Designing a minibinder against a bacterial nucleotidyltransferase

How does a small protein grip a surface that is partly oily and partly charged? This site on a bacterial nucleotidyltransferase is mostly helical, with nonpolar side chains lying among acidic and basic ones. A binder must cover the former while leaving the latter with partners or access to water.

The target sequence is: MATDVSIDELKKAISTLDEALQFSQQVKNNDVQFKIARDACIQRFEYCIELSWKVSVKKLGSQTKFPKQAVREMARADLITSAEAWLDFIEARNSSSHSYDEETAKKVFIQILLFKDEVKKLVFQLGQIS

The starting binder, 73 residues long, is: DEVDAELASYERRMQRLLAEFQRRFEDDDDDDDDDDGDDDFRRRYRRYDYYFSRYMAYYYAYQDAIERRREAQ

Co-folded model of the target and the binder:
């Protein structure tokens, strides 16, 4: 598909993350269903992170292919206000890719909740670029 | 009776999706070393999203059928 990543695709992914978070609250008292919901939150979080930096570098005309470098460029371009927060999101994603450990999953879930607020700011800033 | 069959059907579909979900995503031990291609990360996500979205749909259909049965009583 010749489709580049887009702000609309990012917005849809953020919406699906919200759905997964709501579902996790609906099923929090069922251990099996909650684990499925939490894994979905993690997967949708990973997808949102990938889209976030790829859409940003596309909008900036950047050639970078590395997420941490992309975050630096996003901060330099005032698309985000906290490079540190976004670097933490990337580290949380990397941790979830290498572990099914419950403690790691809880730490990642905390980052997902912080991410929701930060990604809305990014979407707004990306919408300001023509 | 028809509601009971409907509930059993949704429950079976959810159980099948749960088993597929665990097989595909809890057994996947790859990190994403070669995911710097746009097609790869999107394809992996879309496959995952297909199964989870259907699971949620059946969950909510099940809840709706429960509510319909309760209201009929």
């Amino acid at each position: 598909m010749a489709t580049d990543v887009s702000i609309d695709e990012l917005k849809k992914a953020i919406s699906t993350l919200d759905e997964a978070l709501q579902f996790s609250q609906q099923v929090k008292n069922n251990d099996v269903q909650f684990k499925i919901a939490r894994d979905a939150c993690i997967q949708r979080f990973e997808y949102c992170i990938e889209l976030s930096w790829k859409v940003s570098v596309k909008k900036l005309g950047s050639q970078t292919k590395f997420p941490k470098q992309a975050v630096r460029e996003m901060a330099r371009a005032d698309l985000i206000t906290s490079a540190e927060a976004w670097l933490d999101f990337i580290e949380a994603r990397n941790s979830s890719s290498h572990s099914y450990d419950e403690e790691t999953a809880k730490k990642v879930f905390i980052q997902i909740l912080l991410f929701k607020d930060e990604v809305k700011k990014l979407v707004f800033q990306l919408g300001q670029i023509s | 009776d028809e509601v009971d069959a409907e509930l059993a059907s949704y429950e079976r579909r959810m159980q099948r999706l749960l088993a597929e979900f665990q097989r595909r995503f809890e057994d996947d031990d790859d990190d994403d070393d070669d995911d710097d291609g746009d097609d790869d990360f999107r394809r992996r996500y879309r496959r995952y999203d297909y199964y989870f979205s259907r699971y949620m749909a059946y969950y909510y259909a099940y809840q709706d059928a429960i509510e319909r049965r309760r209201e009929a009583q």

Structures and outcomes here are all computed, and no claim about binding has been tested in the laboratory.

The binder's second helix makes most of the starting contacts, running from target K54 past Y47 and R44 to F23. Its first helix touches target V32 and I36. Each mutant is built from the running best and compared with it. Changes always refer to binder positions.

What happens with D to K at position 31, F to M at position 41 and R to H at position 46? Result: the mutant is a poorer predicted binder. In the second helix, F41 lay against target Y47, E50, L51 and K54, whereas methionine reaches only Y47. Position 31 has no lasting contact either way, and H46 only grazes target Y47. Lost packing may matter, but the three changes cannot be separated.

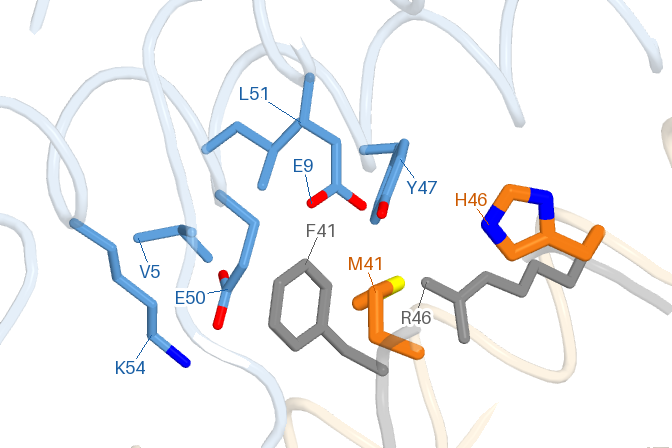
F to M at position 41 and R to H at position 46 near target Y47, E50, L51 and K54, with old side chains gray, new ones orange and target residues blue. The close-ups each come from a single predicted structure, whose polar contacts are dashed; a bond that most other predictions lack is treated as absent in the text.

How does R to H at position 42 fare alone? Result: predicted affinity is lower. This second-helix arginine formed a salt bridge with target E9, hydrogen-bonded to the backbone of T3 and D4, and rested on V5 and Y47. Histidine keeps only Y47. It is shorter and mostly uncharged, which probably explains the loss.

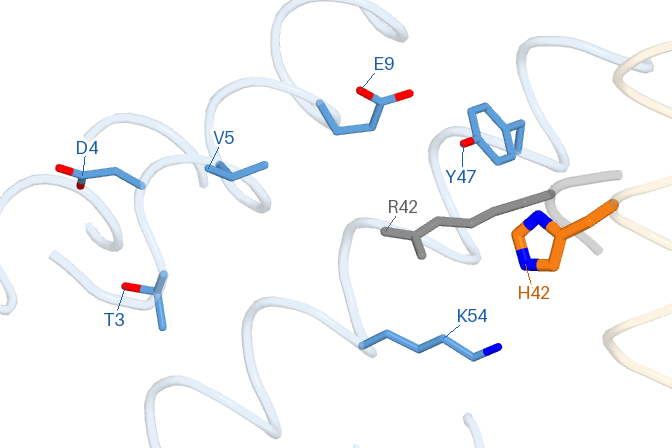
R to H at position 42, with target T3, D4, V5, E9 and Y47.

What about E to Q at position 26? Result: predicted affinity is about the same, and the starting design remains the running best. Neither side chain at this first-helix position keeps contact with the target, so the charge appears to matter little.

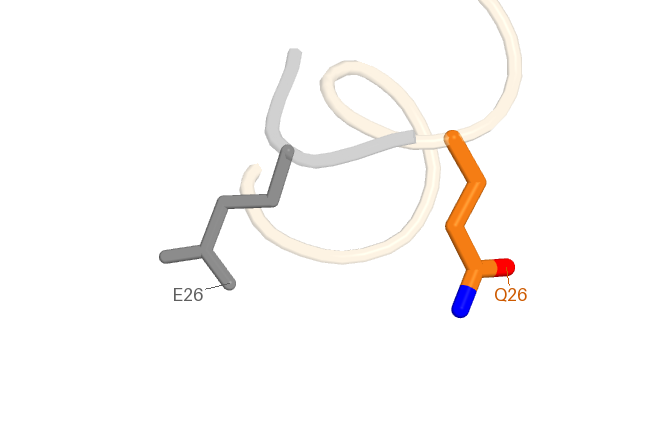
E to Q at position 26, with the old binder laid onto the new pose and no target residue near enough to draw.

What follows from R to I at position 42 with Y to W at position 55? Result: this is a poorer predicted binder. Isoleucine cannot make arginine's polar bonds and only brushes target T3 and K54. Farther along the second helix, tryptophan keeps tyrosine's contact with target F23 and adds Q33 and I36, while the binder shifts its pose. Losing the arginine is a plausible cause, though the tryptophan's own effect is unknown.

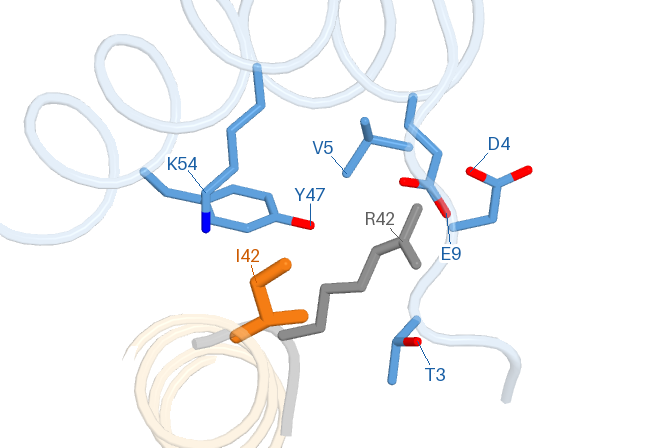
R to I at position 42, with target T3, D4, E9 and K54.

How do D to L at position 31, R to H at position 46 and Y to L at position 55 combine? Result: predicted affinity is lower. Positions 31 and 46 stay clear of the target. Leucine at 55 touches target I36 instead of F23, and binder F52 loses its hold on I36. The missing ring against F23 may be responsible, although it is not tested alone.

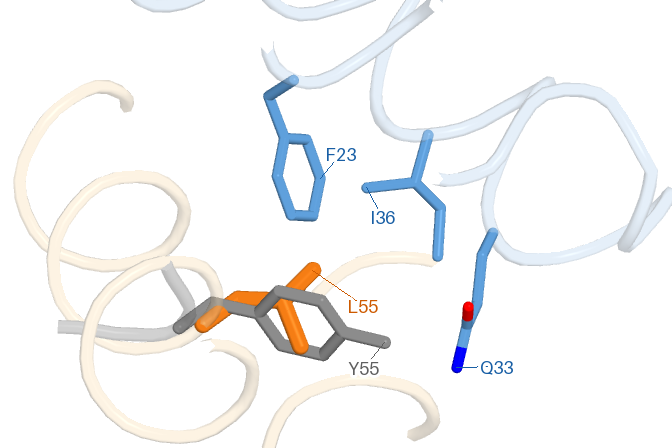
Y to L at position 55, with target F23, Q33 and I36.

What does L to A at position 18 do? Result: the mutant is a better predicted binder and becomes the running best. The first-helix leucine sat against target V32 and I36, while alanine scarcely reaches I36. The contacts do not explain the gain, though a smaller side chain might let the helices settle more comfortably.

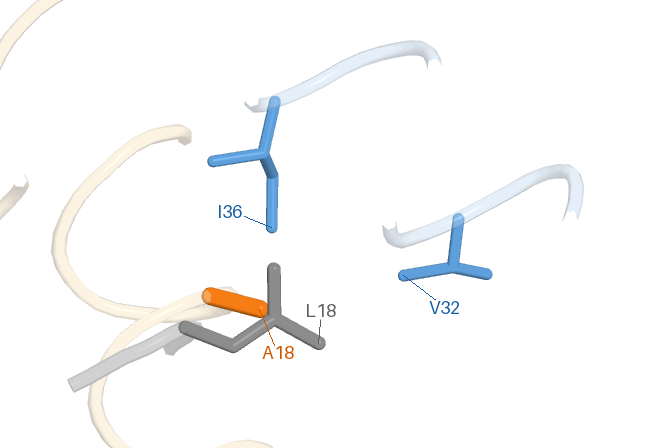
L to A at position 18, with target V32 and I36.

What comes of D to V at position 29, R to S at position 44 and Y to L at position 45? Result: predicted affinity is far lower. Binder positions 29 and 44 make no lasting contact before or after. In the second helix, Y45 hydrogen-bonded to target T16 and lay against target R44 and Y47, but leucine only skims Q43. Binder F41 and R42 also lose contacts, suggesting that this whole stretch loosens.

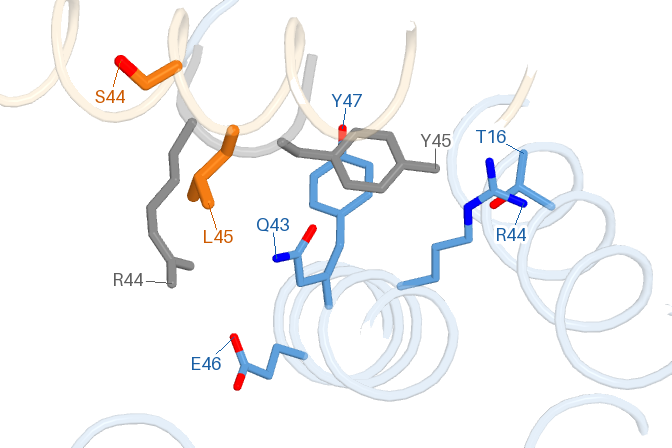
Y to L at position 45 and R to S at position 44, with target T16, Q43, R44 and Y47.

What about Y to R at position 45, Y to H at position 55 and M to Q at position 56? Result: this is a far poorer predicted binder. In the running best, Y45 meets target T16, R44 and Y47, Y55 covers F23 and I36, and M56 lies on E19 and F23. The mutant cannot be placed reliably on the target, so its contacts are unknown. Making these packing positions more polar all at once may be the problem.

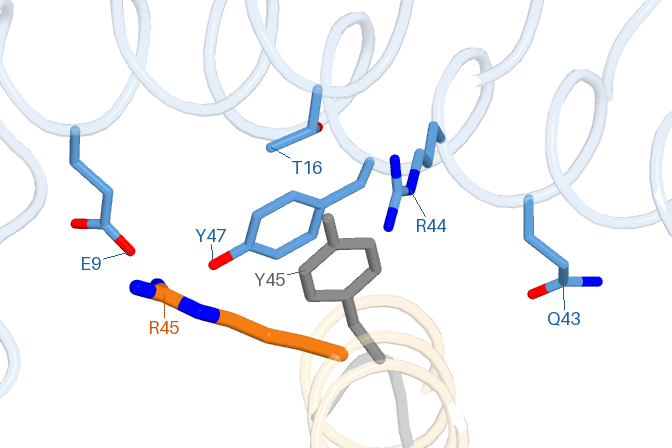
Y to R at position 45, with the mutant laid onto the earlier pose near target T16, R44 and Y47.

How does F to R at position 25 fare with Y to F at position 45? Result: predicted affinity is higher, and both changes enter the running best. F25, in the first helix, had no stable contact, whereas arginine lies against Y100 in a target loop and hydrogen-bonds to it. F45 gives up the bond to target T16 but keeps its ring against R44 and Y47. That bond therefore seems dispensable, though neither change can claim the gain alone.

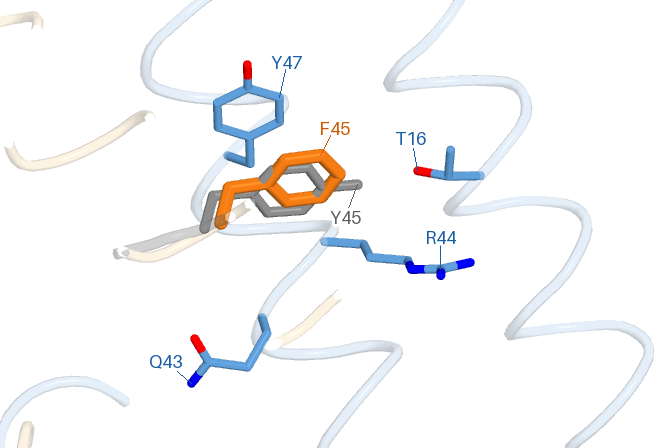
Y to F at position 45, with target T16, Q43, R44 and Y47.

What happens with R to Q at position 42 and F to M at position 45? Result: the mutant is a far poorer predicted binder. Neutral glutamine still touches target Y47 but loses the salt bridge to E9. Methionine meets target Q43 and Y47 but leaves R44, and binder S53 loses its hydrogen bond to that arginine. Both the missing charge and the missing ring could contribute.

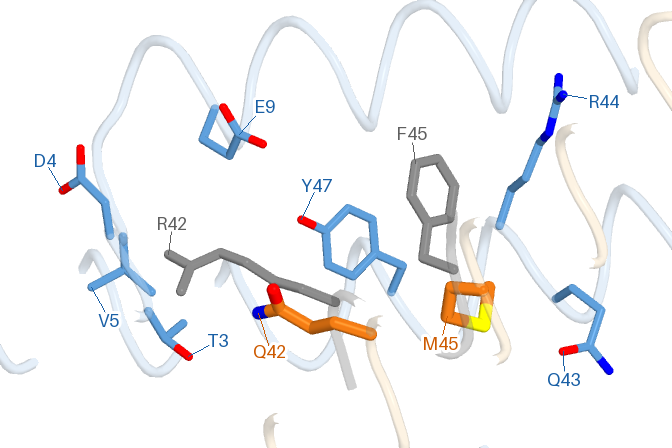
R to Q at position 42 and F to M at position 45, with target E9, Q43, R44 and Y47.

What does Y to N at position 55 do alone? Result: predicted affinity is far lower. Asparagine keeps target I36 and gains a hydrogen bond to Q33, but no longer covers F23. Binder R25 and S53 lose contacts too. An exposed hydrogen bond, which must compete with water, is probably poor compensation for aromatic packing.

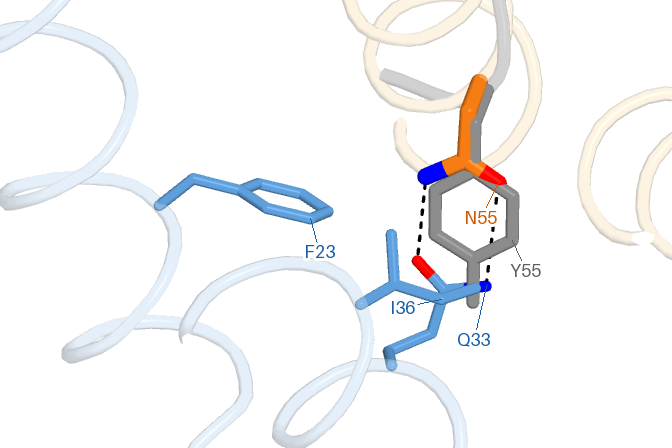
Y to N at position 55, with target F23, Q33 and I36.

What follows from F to K at position 21, Q to F at position 22 and M to T at position 56? Result: this is a far poorer predicted binder, and its pose shifts. In the first helix, F21 rested on target D39 and A40, while lysine moves to Q43 and forms a salt bridge with E46. Position 22 trades a faint touch on target I36 for Y100, which binder R25 loses. T56 keeps target F23 but not E19. The new contacts apparently do not make up for the old arrangement.

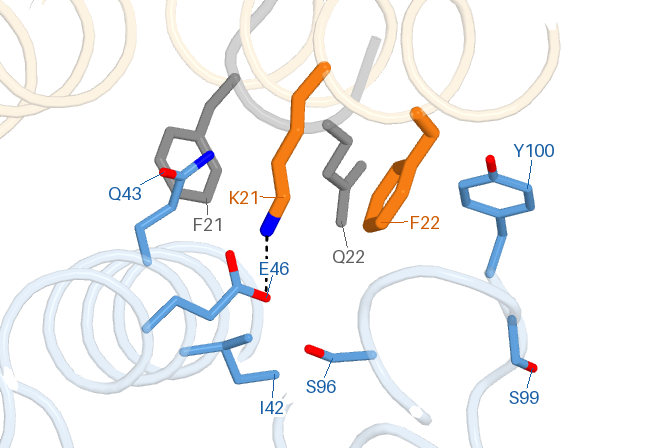
F to K at position 21 and Q to F at position 22, with the old binder laid onto the new pose near target Q43, E46 and Y100.

How does M to N at position 56 fare? Result: predicted affinity is far lower. Methionine spanned target E19 and F23, but the shorter, polar asparagine touches only F23. Nearby, binder F52 loses target I36 and A37. A long nonpolar side chain seems to support the packing around it, which also fits the mutants carrying glutamine or threonine here.

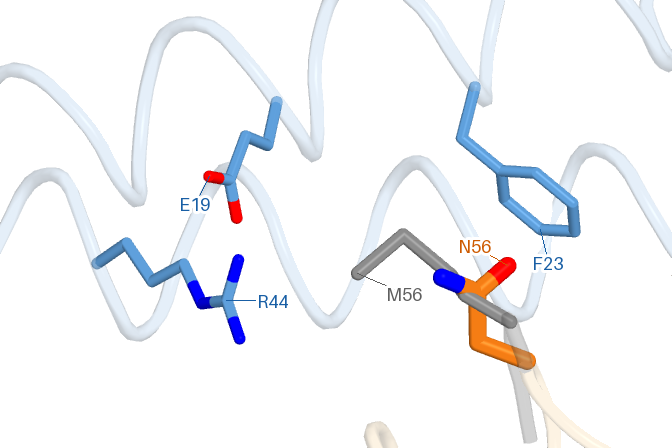
M to N at position 56, with target E19, F23 and R44.

What about Q to Y at position 22? Result: the mutant is a better predicted binder and takes over as the running best. Glutamine hardly reached target I36. Tyrosine lies against I36 and D39 and hydrogen-bonds to K35 and D39, while binder F21 regains I36. A ring with a polar tip plausibly suits this spot, where nonpolar and charged residues meet.

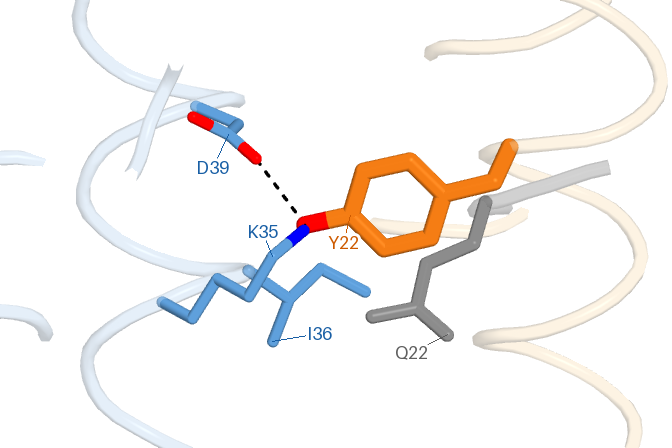
Q to Y at position 22, with target K35, I36 and D39.

What does F to Y at position 52 do? Result: predicted affinity is lower. This second-helix phenylalanine nestled among target A20, F23, I36, A37, A40 and R44. Tyrosine instead lies against D39, A40 and Q43, and binder F21 and Y22 both lose I36. The largely nonpolar pocket probably lacks room or a partner for the added hydroxyl.

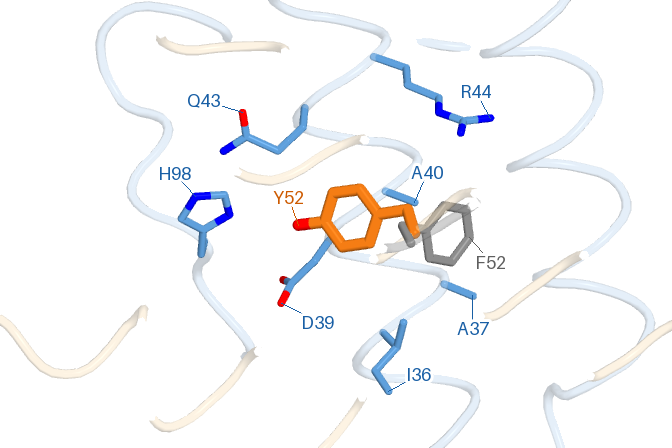
F to Y at position 52, with target I36, A37, D39, A40, Q43 and R44.

How do F to M at position 41, F to H at position 45 and Y to L at position 48 combine? Result: predicted affinity is higher, and all three enter the running best. M41 keeps target Y47 and E50 but releases L51 and K54. H45 keeps Y47 but leaves Q43 and R44, and L48 touches Q43 as tyrosine did. These thinner contacts do not explain the gain. M41 also appeared in a poorer predicted binder, so its value is uncertain.

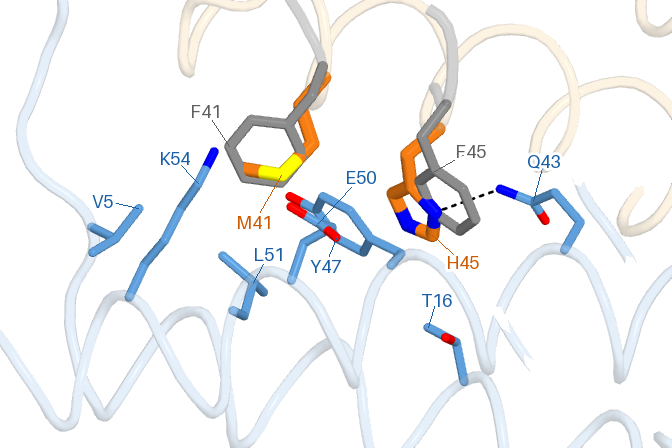
F to M at position 41 and F to H at position 45, with target Q43, Y47, E50, L51 and K54.

That mutant is the best design overall, a far better predicted binder than the start, with a confidently modelled interface. It carries the new residues A18, Y22, R25, M41, H45 and L48.

Its sequence is: DEVDAELASYERRMQRLAAEFYRRREDDDDDDDDDDGDDDMRRRHRRLDYYFSRYMAYYYAYQDAIERRREAQ

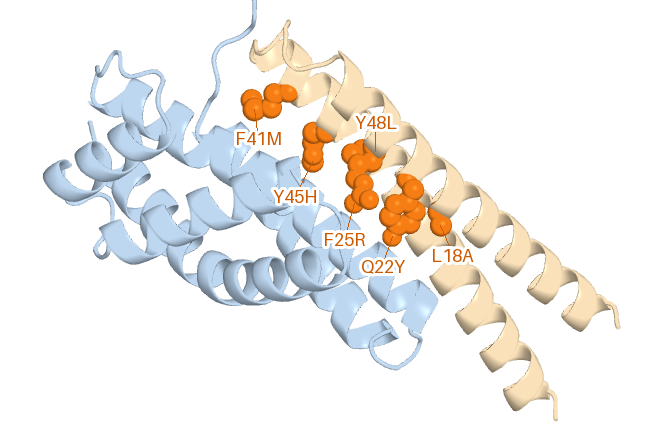
The final complex, with the target pale blue, the binder pale orange and side chains that differ from the start as orange spheres.

What does this target want? The predictions favor nonpolar cover around target F23 and I36: phenylalanine at binder position 52, tyrosine at 55 and methionine at 56, with F21, Y59 and Y60 alongside. They favor arginine at 42, reaching target E9 and the backbone of T3 and D4, and tyrosine at 22 beside target I36 and D39. Alanine is preferred to leucine at 18.

With less certainty, they favor a ring at 45 against target Y47 and arginine at 25 against Y100. Binder D38 pairs with target K54, and binder D49 and S53 with target R44, though these positions are never varied. The predictions argue against replacing R42, placing small polar side chains at 55 or 56, or adding a hydroxyl at 52.